The target is a DUF2147 domain-containing protein from Bombella.

Target sequence: MRFLGIVKKRLSLSLLVLVGAVMAVPQGQARTPSNLEGMWLVAEKDGIFNIASCPSDGDRLCGWLVGMDYTEAEPEKDVWGRSECGLEIISNMQRHKSGQWHGTILDPRTGRTYQAIMWSGKGDTLKLRGYVGLSLFGETQTWSRIANPVIGKQCRMKVK

Starting minibinder: MDLANLEAGNEASRAFHRELRRRHRAGELSPEVRAFYFELAKMLAWWRFLASPGDPEAGRPVL

In silico complex, binder last:
């Protein structure tokens, strides 16, 4: 019998039942600060993500699409009809011992969710890699920090 | 996972995808390899969205 069995006895019943019984998840839980928090300009410089602690778990990082440089009257919508403006795209990033964060990233235009890794790069950059199967079959992107971006209605941004 | 290996793999992934796409269009893929090709194409389309969300064409798979 492994340590997992002991944890199941204590955690599986009390945590799940208590969360369900309370009917509400506390917001604003204590969080671990990270240099990955803040506003990030995507690789092609036509989008901005805000990365911050997840509302449901302050030890995890989430990311919202908050800026897009688009010419249409409105931003794109996801496959469920939600505006991409303000949509949570990066979810439940958990810190690993290597300094990497592992979690999921939503593709709102197909509805698929992919496993992804984030980490801090040189020069105050954010590195991201998504993959299929083995991690060899993926690509790494570099995003740059952006301070005080100008973002208008419906996440319409202009980066000068 | 070694971060240097993660960053170094981009060109290998692109070359592998280009070869799979060529074979797919020529009808040369087995059913199992074709299924993997479709998953790779979807992930690469997602990757284009993540790199360029301001482009409404980003995220559309090229098969």
């Amino acid at each position: 019998m492994r340590f997992l069995g002991i944890v199941k006895k204590r955690l599986s019943l009390s945590l799940l039942v208590l969360v369900g019984a309370v009917m509400a998840v506390p917001q604003g839980q204590a969080r671990t600060p990270s240099n990955l928090e803040g506003m990030w300009l995507v690789a092609e410089k036509d989008g901005i993500f805000n990365i911050a602690s997840c509302p449901s778990d302050g030890d995890r990082l989430c990311g919202w699409l908050v800026g897009m440089d688009y010419t249409e009257a409105e931003p794109e919508k996801d496959v469920w009809g939600r505006s991409e403006c303000g949509l949570e795209i990066i979810s439940n990033m958990q810190r690993h011992k290597s300094g990497q964060w592992h979690g999921t990233i939503l593709d709102p235009r197909t509805g698929r969710t992919y496993q992804a890794i984030m980490w801090s790069g040189k020069g105050d950059t954010l590195k991201l890699r998504g993959y299929v199967g083995l991690s060899l079959f993926g690509e790494t992107q570099t995003w740059s920090r952006i301070a005080n971006p100008v973002i208008g209605k419906q996440c319409r941004m202009k980066v000068k | 996972m070694d971060l240097a290996n993660l960053e170094a793999g981009n060109e290998a992934s692109r070359a592998f995808h280009r070869e799979l796409r060529r074979r797919h269009r020529a009808g040369e893929l087995s059913p199992e390899v074709r299924a993997f090709y479709f998953e790779l194409a979807k992930m690469l389309a997602w990757w284009r969205f993540l790199a360029s969300p301001g482009d409404p064409e980003a995220g559309r798979p090229v098969l």

All structures and binding outcomes described here are computed predictions, not measurements.

The first mutant is S52R, in the loop after the binder's second helix, where Ser52 rests against the target's Glu44 and hydrogen-bonds to its Asp46. Predicted binding is essentially unchanged, so the starting design remains the incumbent. Arginine keeps the Glu44 contact but loses the hydrogen bond, and it forms no salt bridge with either acid.

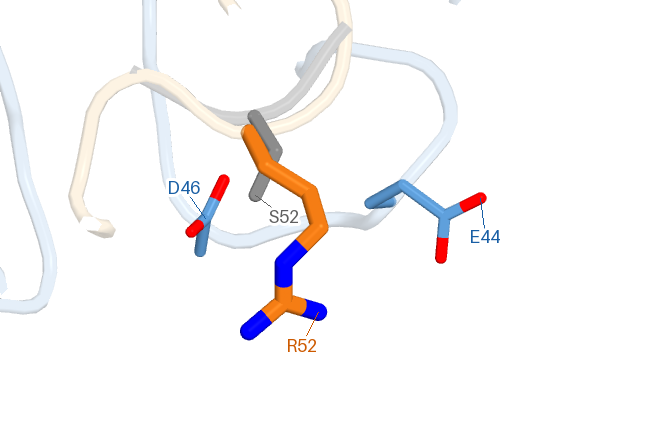
S52R beside target Glu44 and Asp46, with the old side chain in gray, the new one in orange and target residues in blue. Each close-up shows one of several predicted models, with close polar atoms joined by dashes; the description keeps to bonds found in a majority of the models.

Further along that loop, G59N replaces a glycine that only grazes target Asp107 and Thr110. The mutant scores level with the incumbent and is set aside. Asn59 leans on target Arg109, but the backbone of binder Ala58 loses its hydrogen bond to the same arginine, so one contact may simply be traded for another.

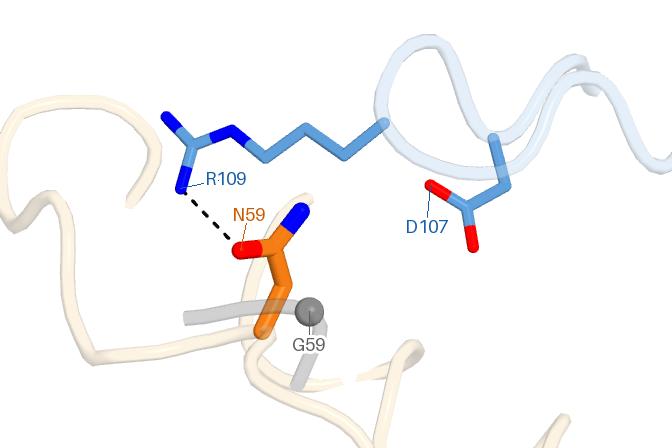
G59N with target Asp107 and Arg109.

F49W enlarges an aromatic residue on helix 2 that sits among the target's Leu65, Ile89, Pro108 and Arg109. This swap is predicted to boost binding, and the mutant becomes the incumbent. Tryptophan meets the same residues, so its broader ring probably covers this largely nonpolar patch more fully, although some contacts shift elsewhere too.

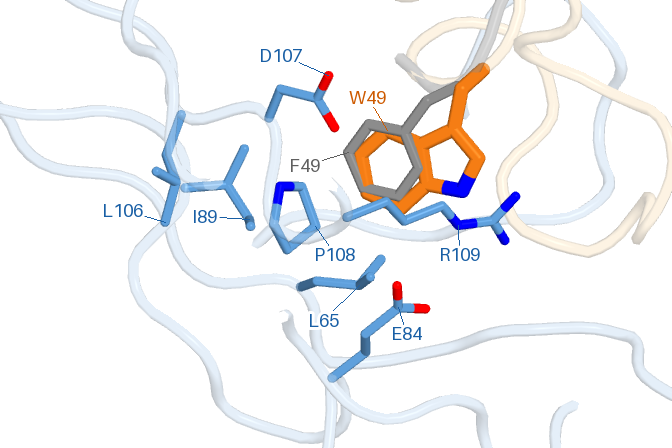
F49W among target Leu65, Ile89, Pro108, Arg109 and their neighbors.

On helix 1, L6D puts a charge in place of a leucine that lies against target Ile117, Trp119 and Arg129. Predicted binding holds steady, and leucine is retained. The aspartate gives up those contacts, forms a salt bridge with target Lys127 and touches Thr140, while binder Met1 and Leu3 lose their hold on target Gln100. The new charge pair plausibly offsets the lost packing.

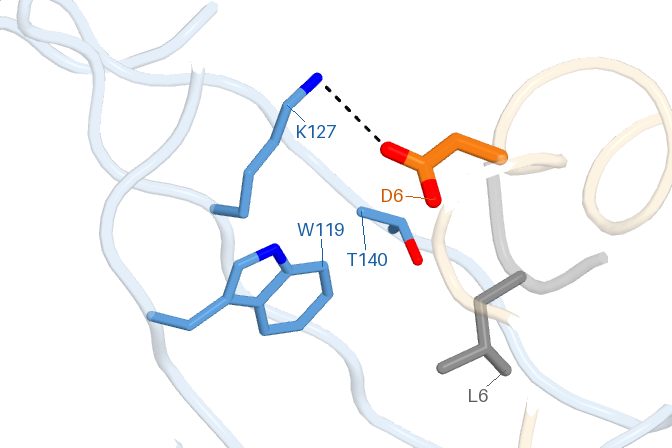
L6D near target Trp119, Lys127 and Thr140, with the old binder laid onto the new pose.

D55N removes a charge from the binder's loop, where Asp55 currently hydrogen-bonds through its backbone to target Asp46. The result is a tie, leaving the incumbent in place. Asparagine makes the same bond, as one might expect of an interaction that does not use the side chain.

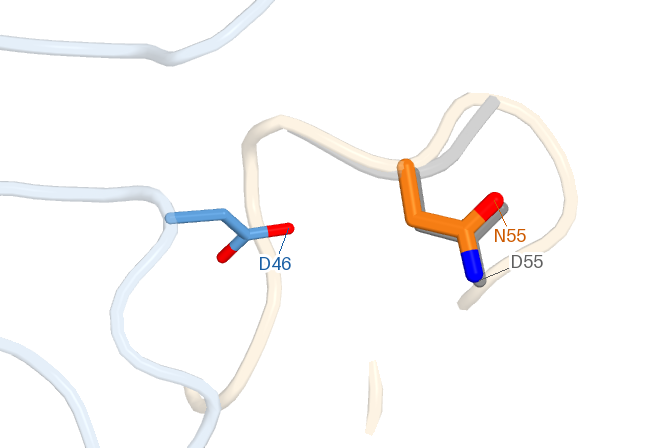
D55N next to target Asp46.

In helix 2, E39L exchanges a glutamate that forms a salt bridge with target Arg112 for a leucine. The mutant scores far below the incumbent and is dropped. It cannot be placed reliably on the target, so there are no new contacts to read. Losing the charge pair is a possible cause, as is putting a greasy side chain at a polar edge of the interface.

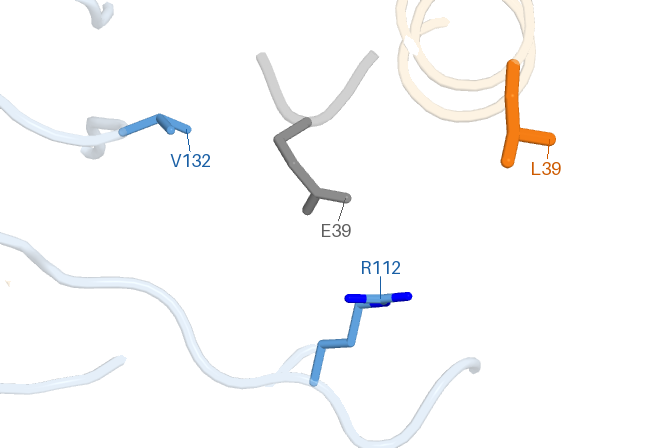
E39L near target Arg112 and Val132, with the mutant laid onto the earlier design's pose.

W46V shrinks a helix 2 tryptophan that contacts the target's Ile105, Leu106, Asp107 and Tyr114. Predicted binding is stronger, and Val46 is carried forward with Trp49. Valine reaches only Asp107 and Tyr114, but its neighbors gain: binder Met43 meets target Gly138, and binder Trp47 adds a contact with target Ala116 and a hydrogen bond to the backbone of Leu128. Removing the bulky ring may let the helix settle better against the target's strands.

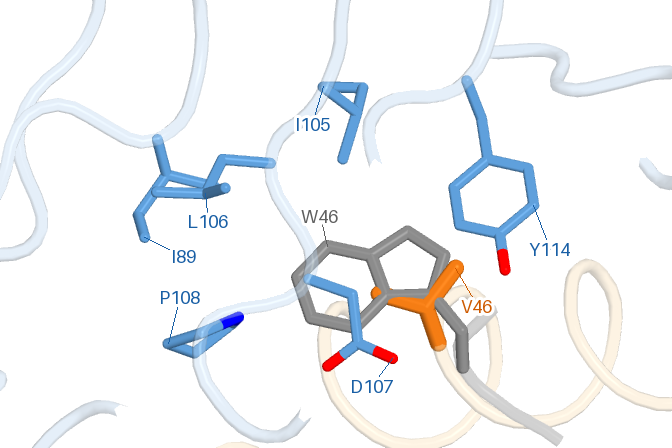
W46V with target Ile105, Leu106, Asp107, Tyr114 and nearby residues.

Back on helix 1, F16D replaces a ring that lies against target Phe137 with a small acid. The mutant scores about the same as the incumbent, which keeps its phenylalanine. Asp16 still touches Phe137, suggesting that the pairing of aromatic rings contributes little here.

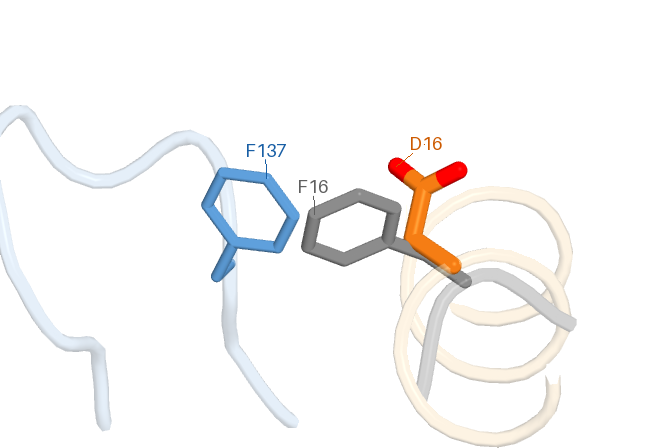
F16D beside target Phe137.

W47M alters a heavily engaged residue of helix 2. Trp47 contacts target Ile105, Ala116, Leu128, Arg129, Gly130, Glu139 and Gln141, and hydrogen bonds link it to Leu128, Glu139 and Gln141. The mutant scores above the incumbent and takes its place. Methionine keeps to the stretch from Leu128 to Gly130, plus Glu139 and Gln141, without the hydrogen bonds. Contacts alone do not explain the gain, though a flexible nonpolar chain may fit against these strands more easily than a rigid indole.

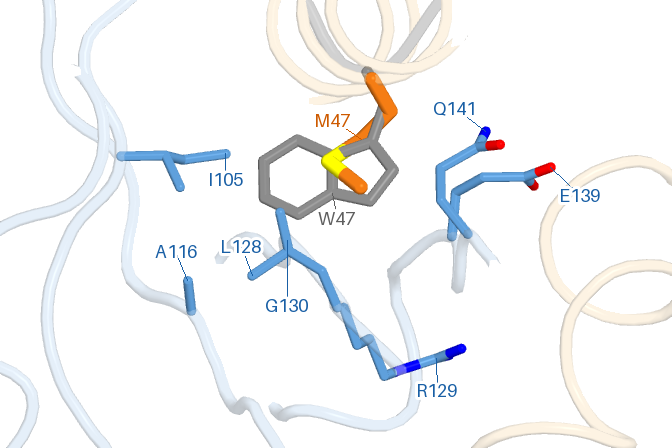
W47M amid target Ile105, Ala116, Leu128, Arg129, Gly130, Glu139 and Gln141.

The next mutant combines L50W, P53L and P56R. Leu50, near the end of helix 2, nestles against the target's Phe49, Ile105 and Trp143. In the loop, Pro53 sits on target Val42, Gly47, Leu65 and Met68, while Pro56 only skims Glu72, Glu76 and Arg109. Together the swaps are predicted to diminish binding sharply, and none is kept.

Trp50 now contacts target Phe49, Ile89 and Pro108, with a backbone hydrogen bond to Trp143, while the binder's own Trp49 loses target Leu65 and Ile89. Leu53 lies against target Asp46 and Gly47, and Arg56 touches target Glu76 and pairs with Glu84. The adjacent tryptophans may compete for one patch, and losing two prolines may loosen the loop, but the blame cannot be assigned to any one swap.

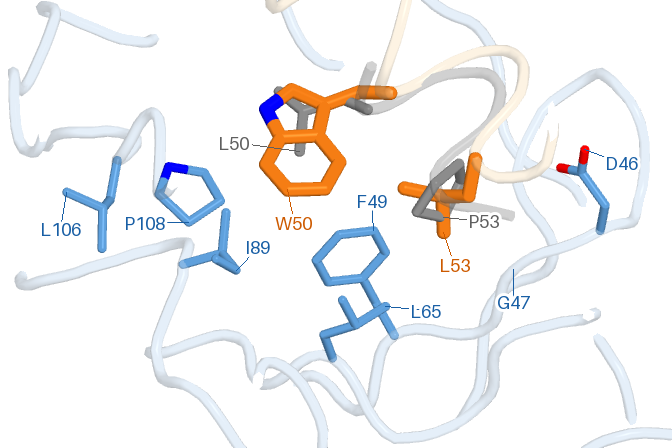
L50W and P53L with target Asp46, Gly47, Phe49, Leu65, Ile89, Leu106 and Pro108.

Another triple mutant joins L6D with K42H and G54A. Leu6 lies on target Ile117, Trp119 and Arg129, Lys42 on helix 2 brushes target Arg112 and Tyr114, and Gly54 in the loop makes a backbone hydrogen bond to target Asp46. Predicted binding is stronger, and all three swaps enter the incumbent.

Asp6 again pairs with target Lys127 and touches Thr140, while His42 stays at the margin of the interface. Ala54 preserves the backbone bond and adds packing against target Asp46, Met68, Asp69 and Tyr70. Elsewhere, binder Glu39 picks up target Val132. Since L6D alone was neutral in an earlier background, the added methyl group at position 54 is an attractive explanation, but no mutant tests it separately.

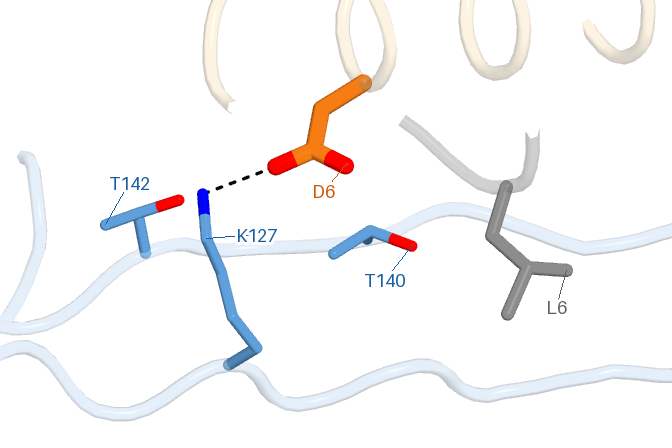
L6D with target Lys127, Thr140 and Thr142, the old binder laid onto the new pose.

Near the start of helix 1, L3F enlarges a leucine that now makes only glancing contact with target Lys127 and Thr142. There is no appreciable change in predicted binding, and the swap is not taken up. Phe3 reaches target Trp119, but an extra contact at this tip of the binder seems to be worth little.

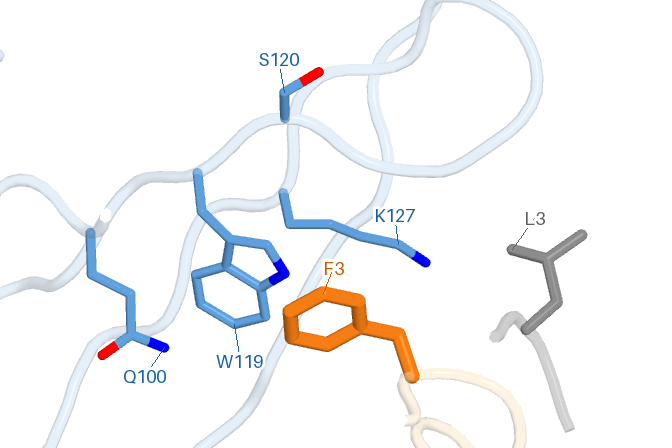
L3F near target Gln100, Trp119, Ser120 and Lys127, with the old binder laid onto the new pose.

M47K puts a charged chain of similar length where the binder's methionine rests on target Leu128, Arg129, Gly130, Glu139 and Gln141. Predicted binding is far weaker, so Met47 stays. No dependable bound arrangement emerges for the mutant. The likely difficulty is the cost of stripping water from a lysine in a sheltered site, which nearby Glu139 apparently cannot repay.

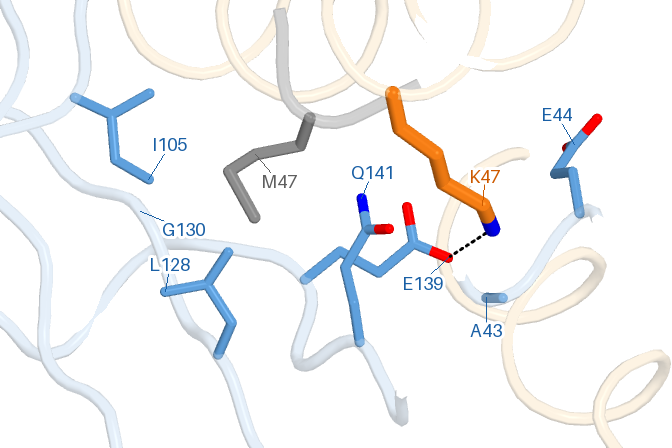
M47K among target residues including Ile105, Leu128, Gly130, Glu139 and Gln141.

One helical turn away, M43N shortens a methionine that spans target Tyr114, Gly130, Tyr131, Val132 and Gly138. This mutant scores on a par with the incumbent and is not adopted. Asparagine retains the tyrosines and Val132, which may be the contacts that matter. Around it, binder Leu40 gains target Phe137, while binder Leu44 and Leu50 lose target Glu139 and Ile105, respectively.

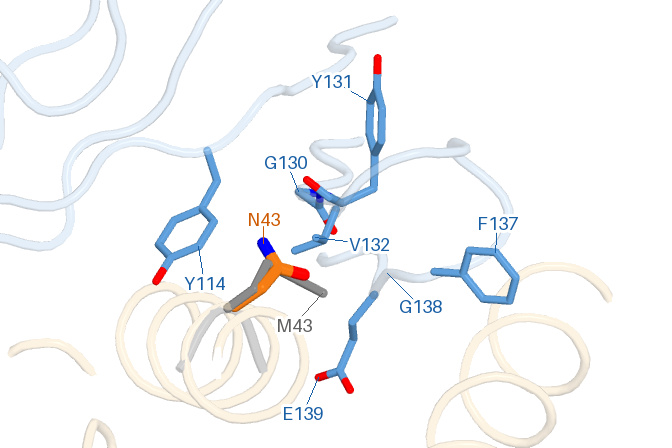
M43N with target Tyr114, Gly130, Tyr131, Val132, Gly138 and their neighbors.

W49V places a small branched side chain where the binder's tryptophan covers target Leu65, Ile89 and Pro108. The swap is predicted to diminish binding, and Trp49 is kept. Valine touches only target Arg109, and binder Leu50 loses target Trp143 as well. Valine appears too short to reach across the patch, which fits the earlier preference for tryptophan over phenylalanine.

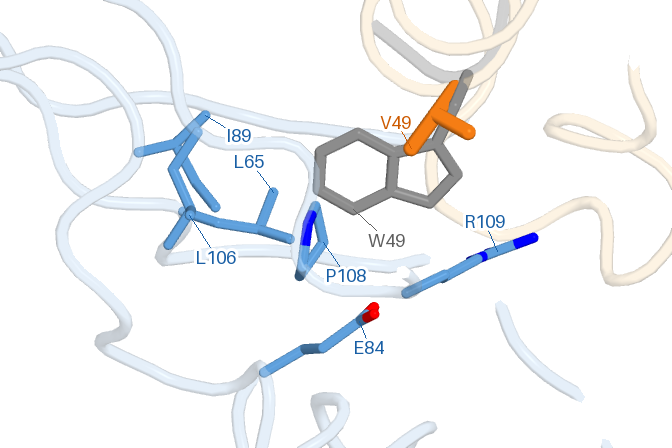
W49V with target Leu65, Glu84, Ile89, Leu106, Pro108 and Arg109.

R48K exchanges one basic residue for another at a helix 2 position with no persistent target contact. Predicted binding is about the same, and the incumbent stands. Lysine finds no steady partner either, so the swap presumably goes unfelt at the interface.

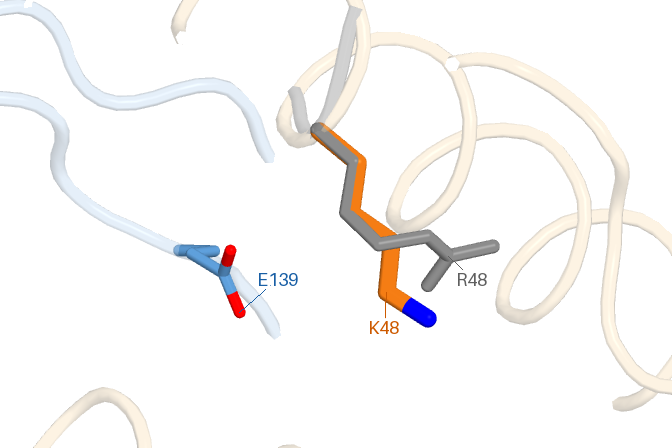
R48K with target Glu139.

The best design overall therefore carries L6D, K42H, W46V, W47M, F49W and G54A. It scores far above the starting design, and its interface is predicted with confidence.

Final sequence: MDLANDEAGNEASRAFHRELRRRHRAGELSPEVRAFYFELAHMLAVMRWLASPADPEAGRPVL

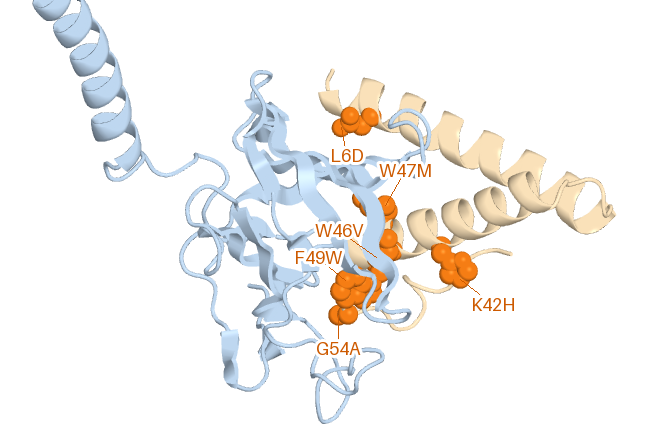
The whole final complex, with the target in pale blue, the binder in pale orange and the side chains that differ from the start as orange spheres.

For this target, the predictions favor a binder that lays helix 2 across the strands with nonpolar side chains of well-matched size. Position 49 does best with a large aromatic ring over target Leu65, Ile89 and Pro108. Positions 46 and 47 prefer less bulk, with valine beating tryptophan at the former and methionine beating it at the latter. Glutamate is much preferred to leucine at position 39, near target Arg112 and Val132. Leu50, against target Phe49, Ile105 and Trp143, and a loop bearing Pro53, Ala54 and Pro56 also belong to the favored arrangement, though these positions were tested only in combinations.

Helix 1 looks more tolerant where it was varied: position 6 accepts either a leucine on target Trp119 or an aspartate paired with Lys127, and the swaps at 3 and 16 matter little. Its Asn10, Ser13 and Arg14 make polar contacts with the target between Leu136 and Thr140, but their importance is untested. The single swaps at binder positions 43, 48, 52, 55 and 59 are also neutral. The predictions argue against a lysine at 47, a small side chain at 49, a leucine at 39, and enlarging position 50 while replacing the loop prolines at 53 and 56.